Researcher: The target is a Streptomyces isomerase: MPLITVDHSAGLDERLDHDGLAGAVHQACVDKVAARIPACKTTFRSAGENVVGDGAEPVQVLHVEIALLAGRTEEAKAALAETVLGLLPAHIQDPAGVHLSVEVRDLDPAYRSAIA

The starting binder is a nanobody: EVQLVESGGGLVQPGGSLRLSCAASGVTKKILWMGWFRQAPGKGREFVATHFWEGPEPRTNYADSVKGRFTISRDNAGNSVYLQMNSLRAEDTAVYYCLFLIPRPRFSGRFGLYWGQGTQVTVSS

Folding the sequences together gives this model.
């Protein structure tokens, strides 16, 4: 049940291959943590404002959070994070200088979901 | 100190071939992800090809514009990546940059993305 959020600077709005990025991350979830494609959900969030460091230069950022049901090993989660970090530049036009990060975490045991 | 150096660029006629190399130095850990990007005049850097090595199967991925013409490969012993470029076209003219994802020494769980300085490829029509 991967819930994936891509938070990024508004400056990347026209520079992201949304479908390609989501597809690559979903496949990485299958490969590294035994997820199923139909269970993977990616949401993109464009930040209206961001400040990096002292704010002296306009730096674009992109952060991926992958939330999983608990039970995977730390090694598998680390491998997923590394895999996703490496694939991101291929889905960003002009990726030089973009600050990238990936976090993999477990969903809270109180997590519930349904299809309406 | 990690340094990446591209080589193999040059002037070539349409339909010709070139082989680019990128060698990493100052690396103490296995490099798992490598890629090639290019920058045509007046444009941003764009994805060309990637090679990801972890687990039982390496993965390669190519931009649609180069599929079937370009091949990415690597030399594990030398921490090098290669790009074989065949059937070159005028639109392939660009500065080509390699990009590696390398674990940072002394910082568990931290990685750096390192760019090379670029090598010029010119395909004159």
């Amino acid at each position: 049940m991967p819930l994936i959020t891509v938070d990024h600077s508004a400056g990347l709005d026209e520079r992201l291959d949304h479908d390609g990025l989501a597809g690559a991350v979903h496949q990485a979830c299958v490969d590294k943590v035994a997820a199923r494609i139909p269970a993977c959900k990616t949401t993109f969030r464009s930040a209206g404002e961001n400040v990096v460091g002292d704010g002296a230069e306009p730096v674009q950022v992109l952060h991926v959070e992958i939330a999983l049901l608990a039970g995977r090993t730390e090694e598998a989660k680390a491998a997923l994070a590394e895999t996703v970090l490496g694939l991101l530049p291929a889905h960003i036009q002009d990726p030089a200088g973009v600050h990238l990060s990936v976090e993999v975490r477990d969903l809270d045991p109180a997590y519930r979901s349904a299809i309406a | 100190e990690v340094q990446l150096v591209e080589s193999g660029g040059g002037l070539v006629q349409p339909g010709g071939s070139l082989r680019l190399s990128c060698a990493a130095s100052g690396v103490t850990k296995k490099i798992l992800w490598m890629g090639w990007f290019r920058q045509a005049p007046g444009k941003g850097r764009e994805f060309v090809a990637t090679h990801f090595w972890e687990g039982p199967e390496p993965r390669t991925n190519y931009a649609d514009s180069v599929k079937g013409r370009f091949t990415i490969s690597r030399d594990n012993a030398g921490n090098s990546v290669y790009l074989q470029m065949n059937s070159l076209r005028a639109e392939d003219t660009a500065v080509y940059y390699c990009l590696f994802l390398i674990p940072r020494p002394r910082f568990s769980g931290r990685f750096g993305l390192y760019w090379g300085q670029g090598t010029q490829v010119t395909v004159s029509s």

Where do they meet?

Modeller: Mainly along the target's helical stretch from Glu82 to Ala90 and the loop after it, with Asp31 and Lys32 on another helix and Leu100 on a strand. Numbering is sequential along each chain, not an antibody scheme. All structures and binding effects here are computed and would need confirming by experiment. Each round is compared with the template, the best design so far.

Researcher: Is the variant with W33I, L101F and F111Y a weaker or stronger partner?

Modeller: Weaker, the predictions suggest. Ile33 in CDR1 still touches target Gly86 but lacks tryptophan's hydrogen bond to that backbone. In CDR3, Phe101 and Tyr111 both reach target Glu82 and Leu85, while framework Arg45 loses a hydrogen bond to target Asp94. No single replacement can be blamed.

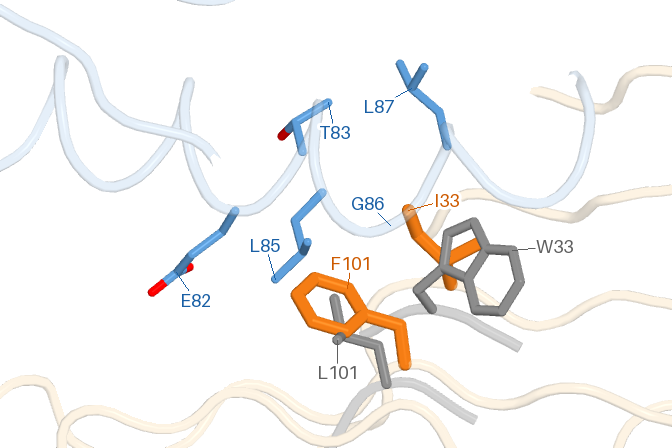
L101F and W33I near target Glu82, Leu85 and Gly86, with old side chains gray, new ones orange and target residues blue. Each close-up shows one of several predicted models, with close polar atoms joined by dashes; a bond that most other predictions lack is treated as absent in the text.

Researcher: What does L113F do to affinity?

Modeller: Raises it, in the prediction. Leu113 in CDR3 touches only target Pro89, whereas phenylalanine also covers Leu85, Gly86 and Leu100. The broad ring probably buries more of this nonpolar patch. L113F joins the template.

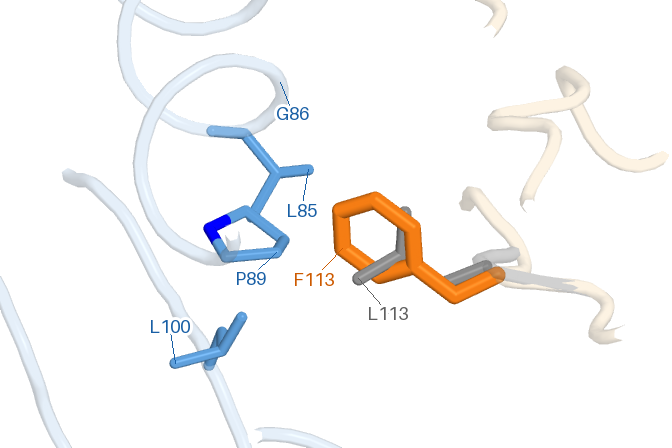
L113F with target Leu85, Gly86, Pro89 and Leu100.

Researcher: Is binding preserved with W33N, L101F and S108P?

Modeller: No, predicted binding falls sharply, and the binder has no reliable placement. The template's Trp33 and Leu101 rest on target Gly86 and Leu85, while Ser108 in CDR3 makes no lasting contact. Disturbing the first two seems the likelier cause.

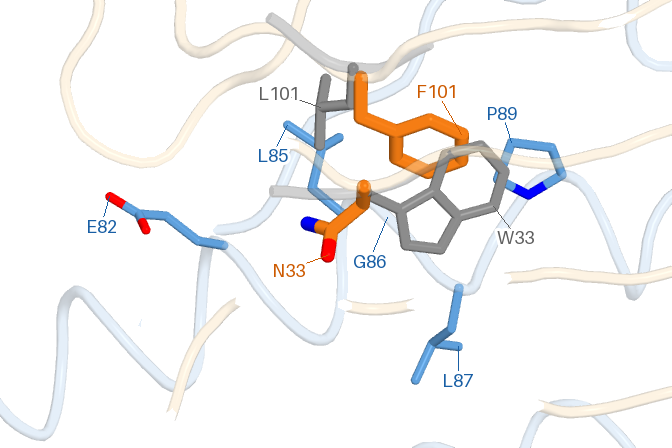
L101F and W33N overlaid on the earlier pose, near target Leu85 and Gly86.

Researcher: Does L32G help or hurt?

Modeller: Neither, as modelled. Leu32 in CDR1 only grazes target Glu82, so glycine probably has little to lose. The template keeps leucine.

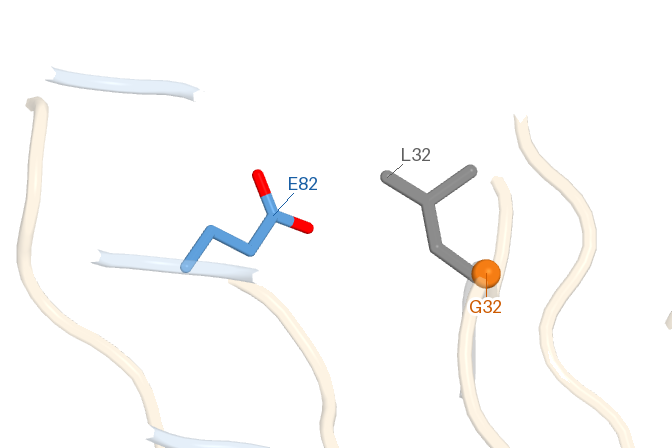
L32G beside target Glu82.

Researcher: Does L101A make a weaker or stronger partner?

Modeller: Much weaker, by prediction, with no dependable pose. Binder Leu101 lies against target Leu85. Alanine presumably leaves a gap there, or gives CDR3 too little support.

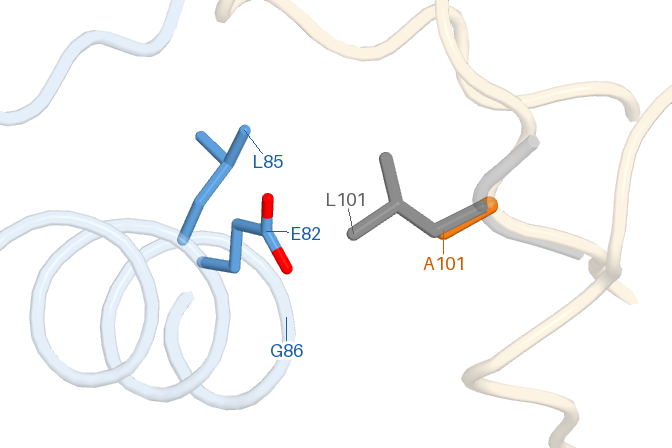
L101A overlaid on the earlier pose, near target Glu82, Leu85 and Gly86.

Researcher: What does F111Y alone do to affinity?

Modeller: It raises the computed affinity. The template's Phe111 already lies against target Glu82 and Leu85. Tyrosine keeps both contacts and adds a hydrogen bond to Glu82, so its hydroxyl likely suits this acidic edge. F111Y is carried forward.

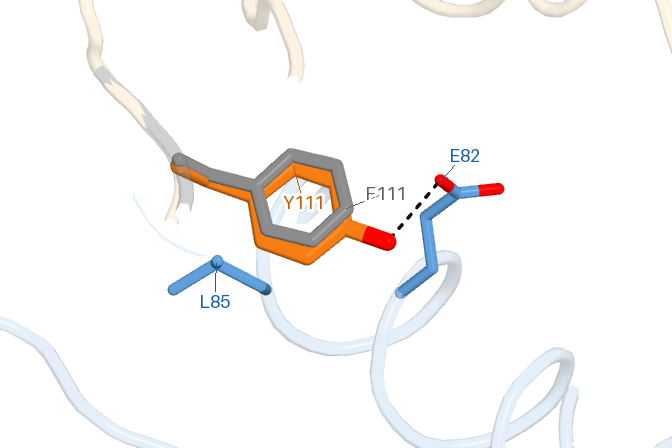
F111Y with target Glu82 and Leu85.

Researcher: Is binding preserved with L101F alone?

Modeller: No, it is predicted to drop steeply. The ring extends beyond target Leu85 to Glu82 and Gly86, but Phe52 in CDR2 loses contact with target Thr83. The extra bulk may shift the binder along the helix. Since alanine also fares badly, this position seems sensitive to size in both directions.

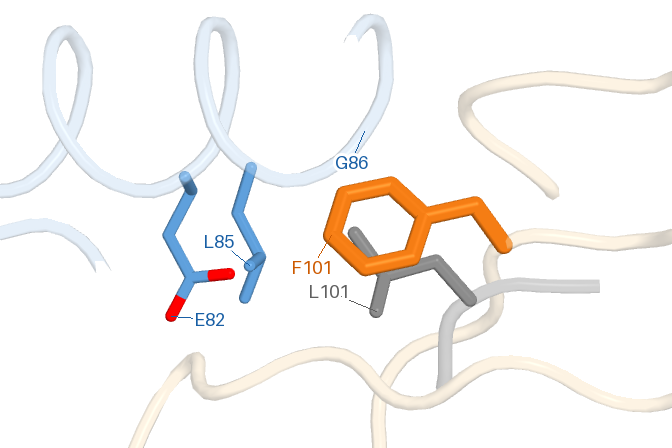
L101F with target Glu82, Leu85 and Gly86.

Researcher: Do L32F, R59Q and F113Y help or hurt?

Modeller: Together they hurt predicted binding. Binder Phe32 settles against target Glu82, and Tyr113 hydrogen-bonds to the backbone of target Leu85 but leaves Gly86. In CDR2, neutral Gln59 loses arginine's salt bridge to target Asp31. That is a plausible cost, though it isn't isolated.

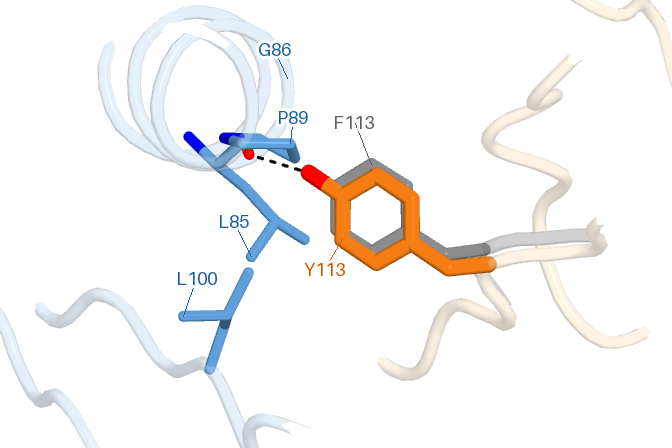
F113Y with target Leu85, Gly86, Pro89 and Leu100.

Researcher: Is the W33L variant a weaker or stronger partner?

Modeller: Apparently neither, in the model. Leucine still covers target Gly86 without tryptophan's hydrogen bond, so that bond looks dispensable. Binder Leu32 gains contact with target Glu82, while binder Leu101 loses contact with target Leu85, which suggests Leu101 matters for more than that contact. The template keeps Trp33.

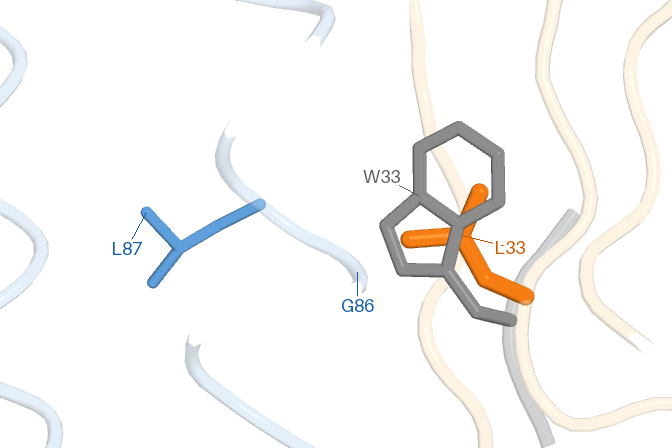
W33L with target Gly86 and Leu87.

Researcher: What do L32N, W33D and F52H do to affinity?

Modeller: They lower the predicted affinity greatly, and no convincing complex forms. All three put polar groups where the template presents largely nonpolar ones to target Glu82, Gly86 and Thr83. Burying aspartate's charge against the helix could be especially costly, but the effects can't be separated.

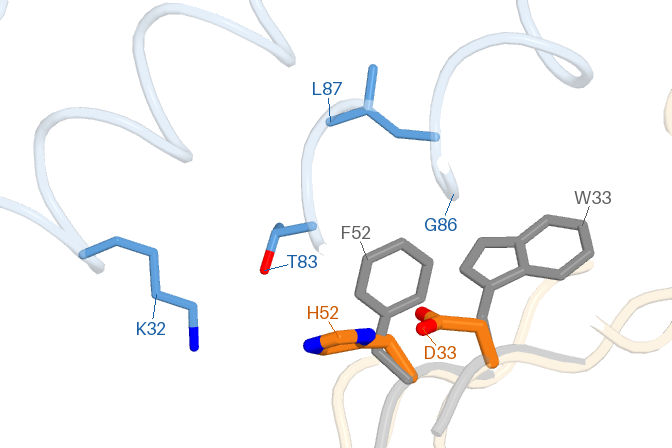
W33D and F52H overlaid on the earlier pose, near target Thr83, Gly86 and Leu87.

Researcher: Is binding preserved with F52H, E54H and Y111I?

Modeller: No, the modelled loss is large. Binder His52 no longer holds target Thr83. In CDR2, the template's Glu54 forms a salt bridge with target Lys32, where His54 manages only a backbone hydrogen bond. Binder Ile111 keeps target Leu85 but gives up Glu82, and binder Leu101 slips off Leu85. These losses may add up.

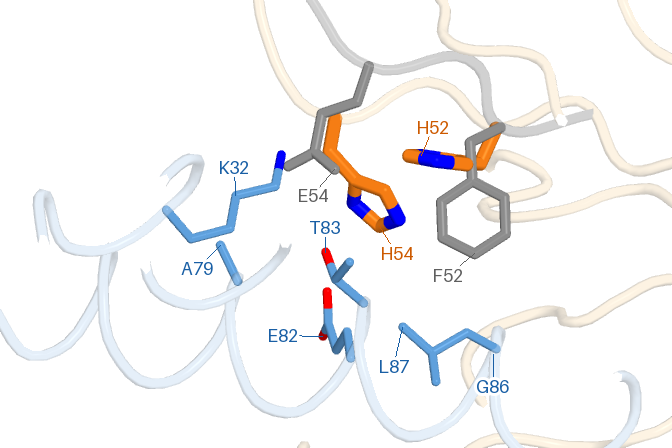
E54H and F52H near target Lys32, Thr83 and Leu87.

Researcher: Do W33L, E54S and F113Y help or hurt?

Modeller: They hurt badly in the prediction, leaving the pose uncertain. W33L alone is neutral, so suspicion falls on the other two or the combination. Binder Ser54 has no charge to pair with target Lys32, and Tyr113 brings a hydroxyl to the nonpolar patch around target Leu100.

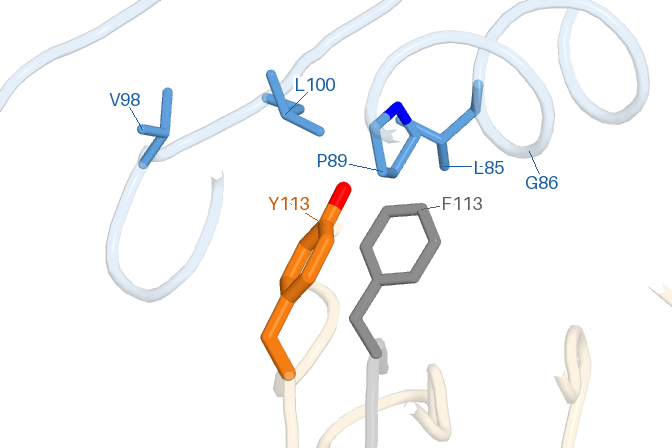
F113Y near target Leu85, Pro89 and Leu100.

Researcher: Do W33P, L101F and F113H make a weaker or stronger partner?

Modeller: Far weaker, the model suggests, with no trustworthy placement. L101F is damaging by itself and may be enough. Binder Pro33 could also distort CDR1 over target Gly86, and His113 is more polar than the ring covering target Pro89 and Leu100.

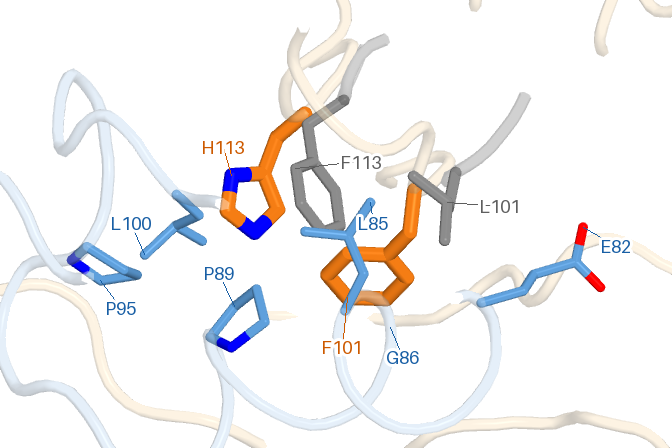
F113H and L101F overlaid on the earlier pose, near target Leu85, Pro89 and Leu100.

Researcher: What do R59K, L101G and Y111F do to affinity?

Modeller: Expected affinity drops heavily, and the docking becomes unreliable. Binder Lys59 keeps a positive charge for target Asp31, but Phe111 lacks the hydroxyl for target Glu82, and Gly101 offers target Leu85 no side chain. Given the alanine result, glycine is the main suspect.

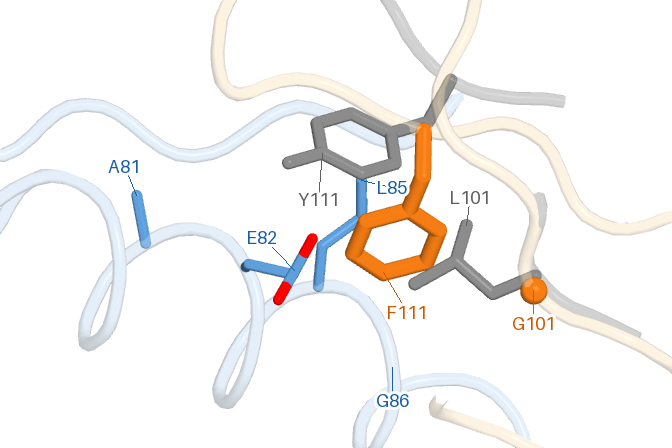
Y111F and L101G overlaid on the earlier pose, near target Glu82 and Leu85.

Researcher: Is binding preserved with L32P, W33L and S108P?

Modeller: Preserved and improved, as computed. Binder Pro32 rests on target Glu82, which leucine only brushes, and Leu33 covers target Gly86. Binder Pro108, like serine, makes no steady contact. The prolines may stiffen their loops, but the contacts don't reveal which replacement is responsible. All three enter the template.

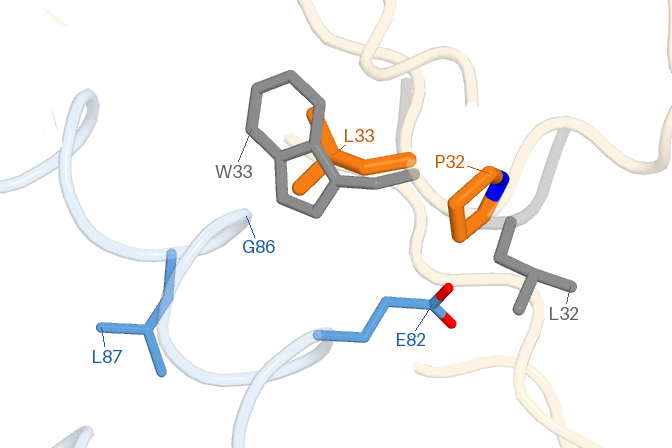
W33L and L32P with target Glu82, Gly86 and Leu87.

Researcher: Which design is best overall?

Modeller: The one carrying L32P, W33L, S108P, F111Y and L113F, with a confidently modelled interface and far better predicted binding than the start: EVQLVESGGGLVQPGGSLRLSCAASGVTKKIPLMGWFRQAPGKGREFVATHFWEGPEPRTNYADSVKGRFTISRDNAGNSVYLQMNSLRAEDTAVYYCLFLIPRPRFPGRYGFYWGQGTQVTVSS

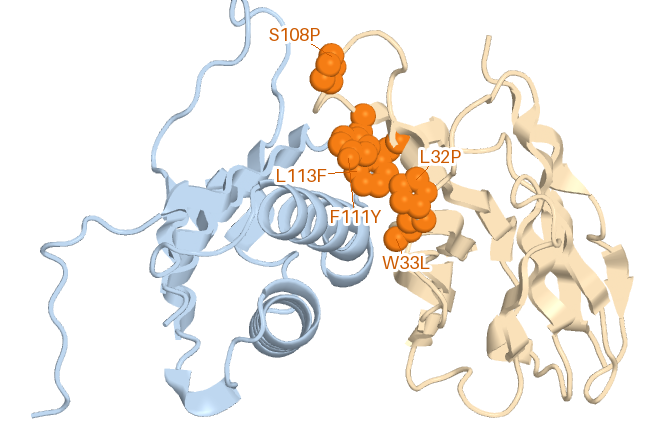
The final complex, with the target pale blue, the binder pale orange and side chains that differ from the start as orange spheres.

Researcher: What does this target want from a binder?

Modeller: The predictions favor close nonpolar cover of its helix, with polar partners at the edges. The clearest preferences are in the binder's CDR3: Phe113 across target Leu85, Gly86, Pro89 and Leu100, Tyr111 hydrogen-bonded to target Glu82, and medium-sized Leu101 beside target Leu85. Binder position 33 accepts tryptophan or leucine over target Gly86, while the prolines at 32 and 108 have support only in combination.

The best design also keeps Phe52 on target Thr83, Gly86 and Leu87, and pairs Glu54 and Arg59 with target Lys32 and Asp31. Binder Phe37, Phe47, Leu99 and Trp115 cover the target's Pro89 to Ala96 region, and Arg45 hydrogen-bonds to target Asp94, though these five are never varied.

The predictions argue most firmly against shrinking or enlarging binder Leu101. More tentatively, since the evidence comes from combined replacements, they disfavor polar side chains at binder positions 33, 52 and 113, and removing the charges at 54 and 59.